Researcher: The target is a helix-turn-helix transcriptional regulator, or possibly one domain of it. Its sequence is: MARPTPLPGRRVRGSQTGRPIMALLDLLGRRWVLRVLWELRHDSTPTFRQLQQRCDGISSSVLADRLRDLGQADLVEHAGEGYLLTGQGRTLLERLAQLDAWAADWRPKAED

The starting binder is a nanobody: EVQLVESGGGLVQAGGSLRLSCVASGIIIEDNLMAWYRQPPGNERDWVATIIGSRLSYADSVKGRFTVSRDNAKNTLYLQMNSLEPEDTATYYCWDFDSYIWGQGTLVTVSS

Where is the site?

Modeller: It spans the target's helical residues between Arg90 and Asp105, plus Trp38 and the loop from Arg41 to Asp43. Numbering is sequential along each chain, not an antibody scheme. All structures and outcomes here are computed, not measured.

Researcher: The first candidate changes binder glycine 53 to aspartate and serine 57 to leucine, both in CDR2. Gly53 grazes target Asp43, and Ser57 hydrogen-bonds to target Glu94. Does this compromise predicted binding?

Modeller: Yes, severely, so the starting design remains the parent. No reliable pose emerges, and neither replacement can be blamed alone.

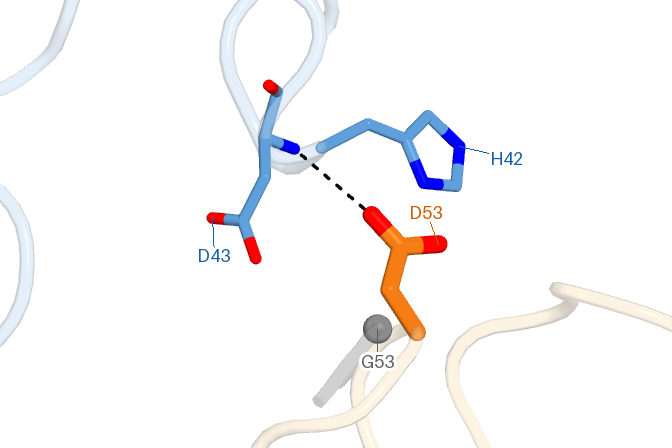
Glycine 53 to aspartate near target His42 and Asp43, with old side chains gray, new ones orange and target residues blue. The close-ups each come from a single predicted structure, whose polar contacts are dashed; a bond that most other predictions lack is treated as absent in the text.

Researcher: In CDR3, Phe97 rests on target Ala97 and Ala101, and Asp98 forms a salt bridge with target Arg41. Might phenylalanine 97 to tryptophan with aspartate 98 to phenylalanine bind more poorly?

Modeller: Yes, poorer binding is expected, with an uncertain pose. Added bulk or the lost charge pair could be responsible.

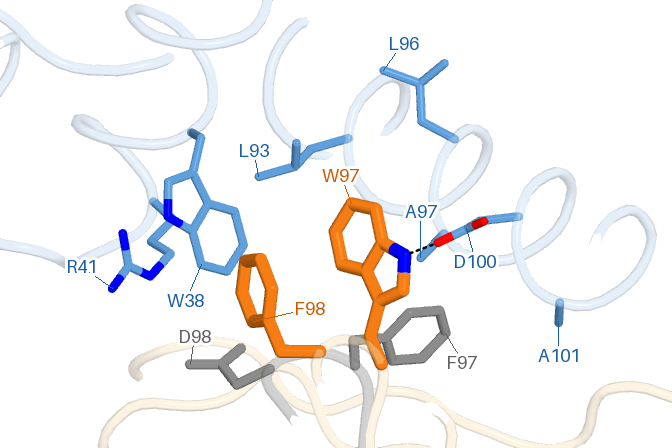
Phenylalanine 97 to tryptophan and aspartate 98 to phenylalanine, with target Trp38, Arg41 and Ala97.

Researcher: Binder Ile52 lies against target Arg41. Should isoleucine 52 to valine with phenylalanine 97 to leucine bind worse than the parent?

Modeller: Yes, far worse in the prediction. Both side chains shrink, perhaps loosening the packing, but there is no dependable pose to check.

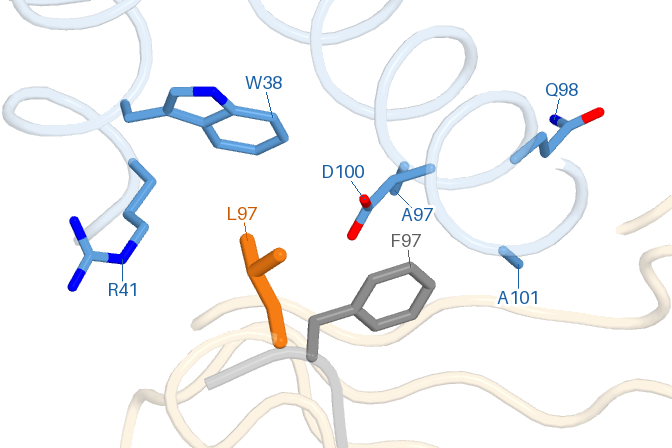
Phenylalanine 97 to leucine, with target Trp38, Ala97 and Ala101.

Researcher: Thr50, in CDR2, has no steady contact, and Gly53 only brushes target Asp43. Is it true that threonine 50 to histidine with glycine 53 to arginine weakens binding?

Modeller: Yes, greatly, according to the model. The pose is unresolved, so contacts offer no explanation.

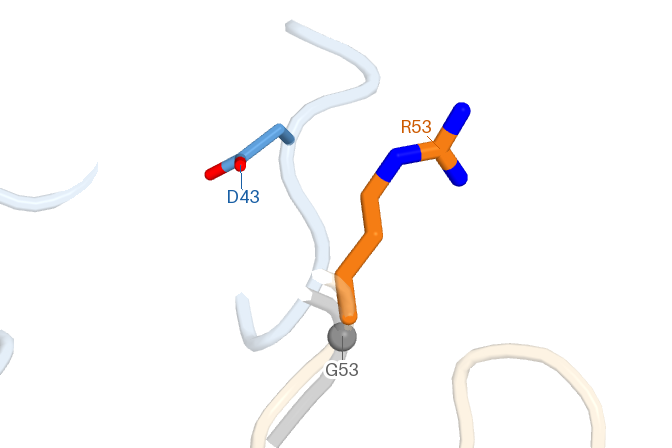
Glycine 53 to arginine beside target Asp43.

Researcher: Leu33, in CDR1, sits on target Ala97. Is leucine 33 to tyrosine expected to enhance or reduce affinity?

Modeller: It is expected to enhance it, and this becomes the parent. The ring reaches target Trp38 and Arg41 as well as Ala97, probably filling space that leucine leaves open. Binder Asp98 also gains contact with Trp38, while binder Ser54 loses a backbone hydrogen bond.

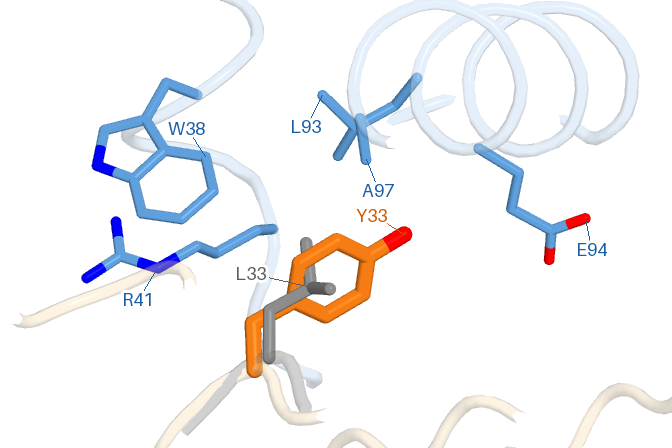
Leucine 33 to tyrosine among target Trp38, Arg41, Leu93 and Ala97.

Researcher: Binder Tyr100, in CDR3, hydrogen-bonds to the side chain and backbone of target Asp100, and lies against it and Ala104. Does tyrosine 100 to glutamine compromise binding?

Modeller: Yes, the predicted loss is large, with no trustworthy pose. Glutamine can hydrogen-bond, but presumably lacks the ring's reach and flat surface.

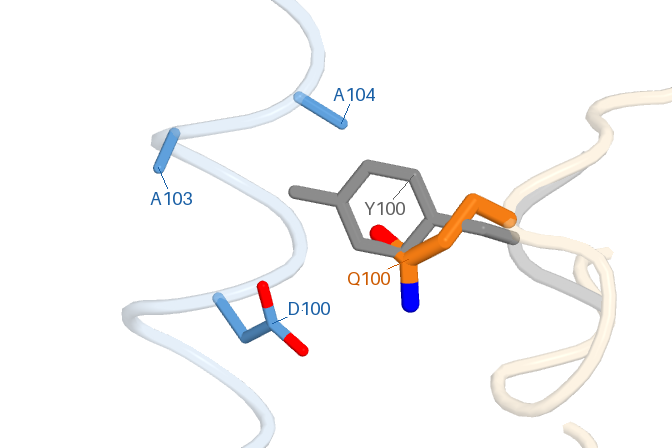
Tyrosine 100 to glutamine, overlaid on the parent's pose, with target Asp100 and Ala104.

Researcher: Arg55, in CDR2, forms a salt bridge with target Asp43 but presses against the like-charged target Arg90. Might arginine 55 to serine bind more poorly?

Modeller: Yes, poorer binding is expected. Serine hardly reaches either residue, although binder Ser54 regains its backbone bond. The bridge and packing seem to outweigh the repulsion.

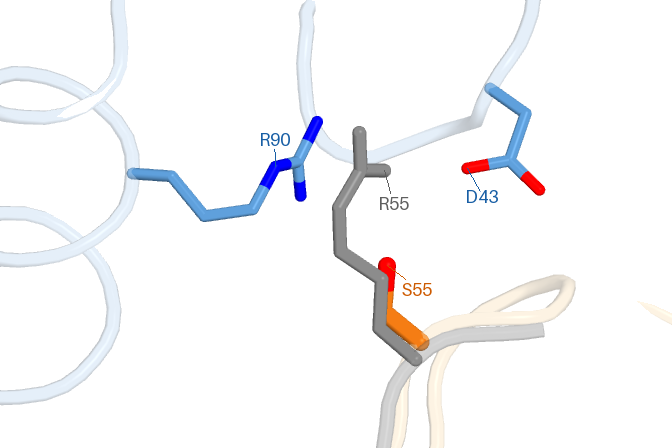
Arginine 55 to serine, with target Asp43 and Arg90.

Researcher: Gly53 still just skims target Asp43. Should glycine 53 to aspartate, alone, bind worse than the parent?

Modeller: No, it should bind better, and it is carried forward. Asp53 nestles against target His42 and Asp43, hydrogen-bonding to the histidine and to Asp43's backbone. Those bonds apparently outweigh the nearby negative charge.

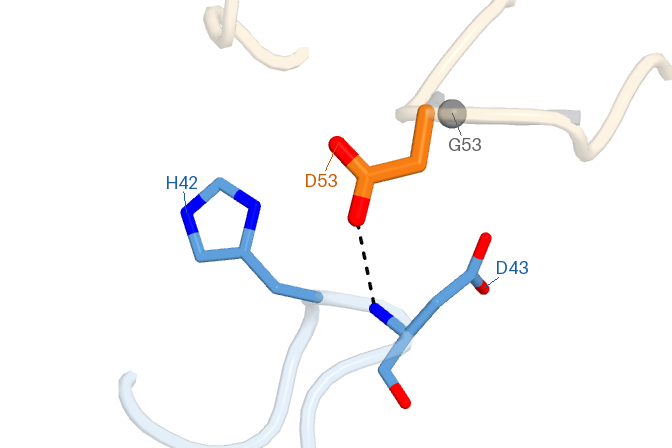
Glycine 53 to aspartate against target His42 and Asp43.

Researcher: Is it true that serine 57 to leucine, at the residue hydrogen-bonded to target Glu94, weakens binding?

Modeller: No, predicted binding is comparable, and the parent stays. Leucine leans on Glu94, perhaps trading the bond for packing. Both replacements from the first candidate are thus tolerated with binder Tyr33 present, suggesting that context matters.

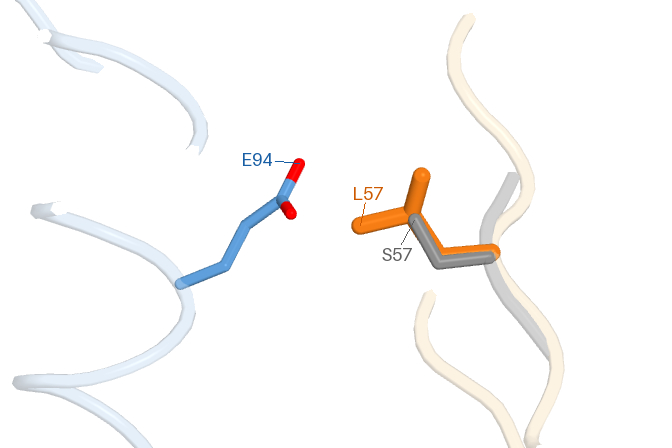
Serine 57 to leucine beside target Glu94.

Researcher: Binder Ser54 hydrogen-bonds to target Asp43 through its backbone and side chain. Is serine 54 to arginine expected to enhance or reduce affinity?

Modeller: Neither is expected, so serine stays. Arginine makes only a glancing contact with Asp43, so the serine's bonds look dispensable here.

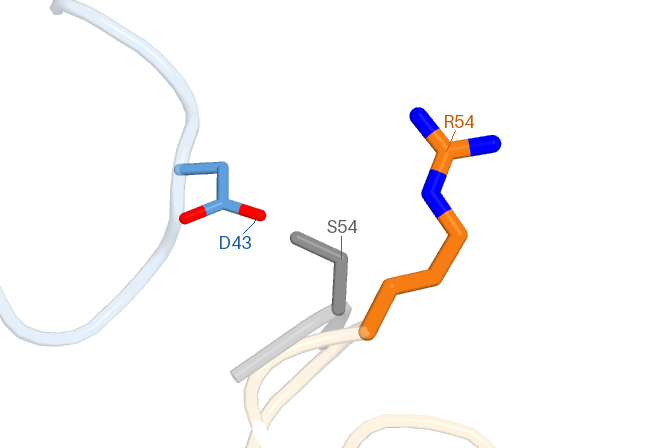
Serine 54 to arginine near target Asp43.

Researcher: Back at binder Tyr100, which lies on target Asp100 and Ala104, does tyrosine 100 to serine compromise binding?

Modeller: Yes, heavily, in the prediction. Serine scarcely meets Asp100, and binder Ser54 and Phe97 also lose contacts. A hydroxyl on so short a side chain probably cannot span the gap.

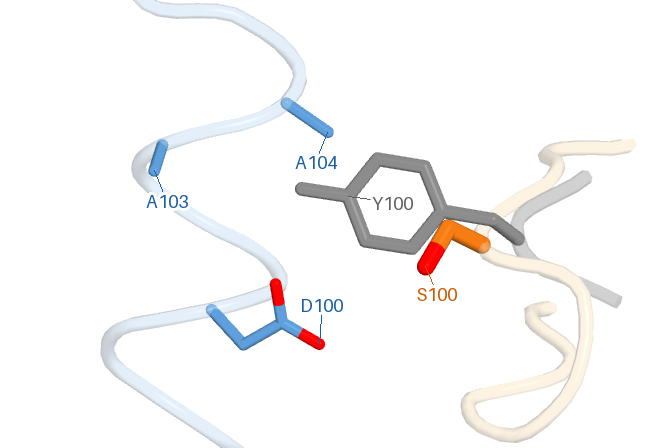
Tyrosine 100 to serine, with target Asp100 and Ala104.

Researcher: In CDR1, Asn32 has no steady partner, while Tyr33 now touches target Trp38, Arg41, Leu93 and Ala97. Might asparagine 32 to histidine with tyrosine 33 to phenylalanine bind more poorly?

Modeller: No, it is expected to bind better, and both are kept. Phe33 has the same partners, so the hydroxyl seems unnecessary. His32 makes no lasting contact, though binder Asp31 now rests on target His42. The contacts don't clearly explain the gain.

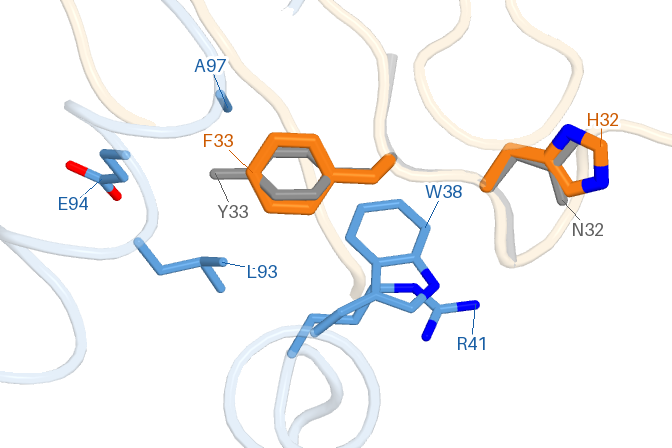
Tyrosine 33 to phenylalanine and asparagine 32 to histidine, with target Trp38, Arg41, Leu93 and Ala97.

Researcher: Binder Ser57 bonds to target Glu94, and binder Phe97 now touches target Trp38, Ala97 and Ala101. Should serine 57 to threonine with phenylalanine 97 to asparagine bind worse?

Modeller: No, the prediction is better, making this the parent. Thr57 keeps the bond and adds packing, and binder Thr50 now engages Glu94 in both ways too. Asn97 leaves the alanines but stays on Trp38 and hydrogen-bonds to target Asp100. Either replacement could be behind the gain.

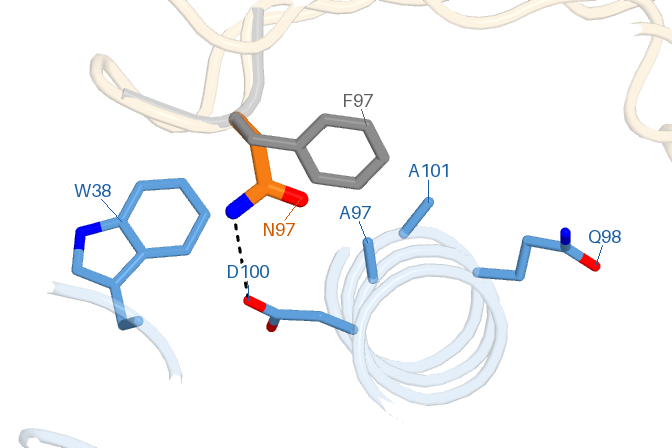
Phenylalanine 97 to asparagine, with target Trp38, Ala97 and Asp100.

Researcher: Binder Phe33 fills the patch around target Trp38, and binder Thr50 bonds to target Glu94. Is it true that phenylalanine 33 to serine with threonine 50 to glutamate weakens binding?

Modeller: Yes, a steep drop is predicted, with no credible pose. Losing the ring and placing an acid beside Glu94 are both plausible causes.

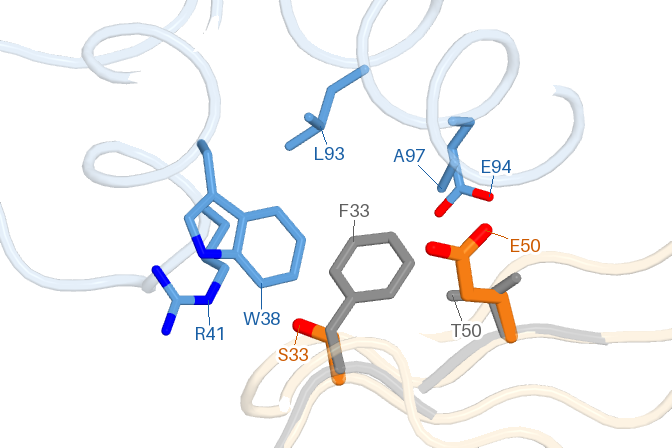
Phenylalanine 33 to serine and threonine 50 to glutamate, overlaid on the parent's pose, with target Trp38, Arg41 and Glu94.

Researcher: Binder Tyr100 still bonds to target Asp100 and touches Ala104. Is tyrosine 100 to phenylalanine expected to enhance or reduce affinity?

Modeller: It is expected to reduce it. The ring stays on Asp100, but the hydrogen bonds and Ala104 contact go, while binder Asn97 picks up target Ala97. The drop is milder than with glutamine or serine in earlier parents, suggesting that ring and hydroxyl both contribute.

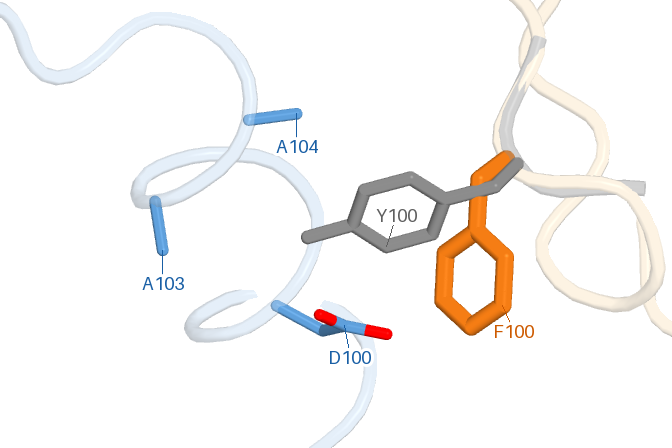
Tyrosine 100 to phenylalanine, with target Asp100 and Ala104.

Researcher: Binder Thr50 bonds to target Glu94, and binder Arg55 pairs with target Asp43. Does threonine 50 to lysine with arginine 55 to aspartate compromise binding?

Modeller: Yes, predicted binding is far poorer and the pose uncertain. Aspartate may repel Asp43, and lysine may be too long despite complementing Glu94.

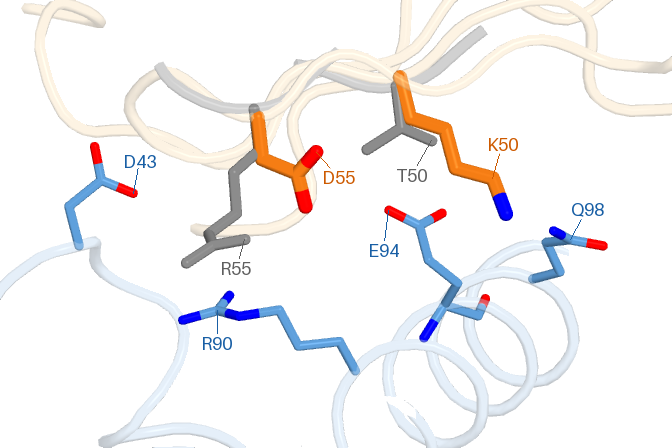
Threonine 50 to lysine and arginine 55 to aspartate, overlaid on the parent's pose, with target Asp43, Arg90 and Glu94.

Researcher: Which design comes out best?

Modeller: The one carrying His32, Phe33, Asp53, Thr57 and Asn97, predicted to bind far better than the start, with a confidently modelled interface: EVQLVESGGGLVQAGGSLRLSCVASGIIIEDHFMAWYRQPPGNERDWVATIIDSRLTYADSVKGRFTVSRDNAKNTLYLQMNSLEPEDTATYYCWDNDSYIWGQGTLVTVSS

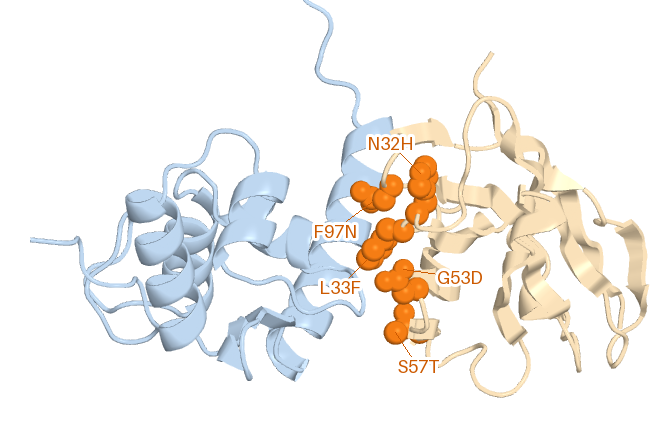
The final complex, with the target pale blue, the binder pale orange and side chains that differ from the start as orange spheres.

Researcher: What does this target want from a binder?

Modeller: The predictions favor an aromatic ring at binder position 33, against target Trp38, Arg41, Leu93 and Ala97, and tyrosine at 100, bonded to target Asp100. Facing the target's His42 and Asp43, they favor aspartate at 53 and arginine at 55, while 54 is more forgiving. Threonines at 50 and 57 suit target Glu94, and asparagine at 97 suits Asp100, though none is tested alone. The binder's Asp98 salt bridge to target Arg41 and its framework contacts, including Arg45 with target Asp105, remain in the final design.

The predictions argue against shortening Arg55 or removing Tyr100's ring or hydroxyl. Serine at 33 and large or charged residues at 50 also look unfavorable, but that evidence comes only from paired replacements.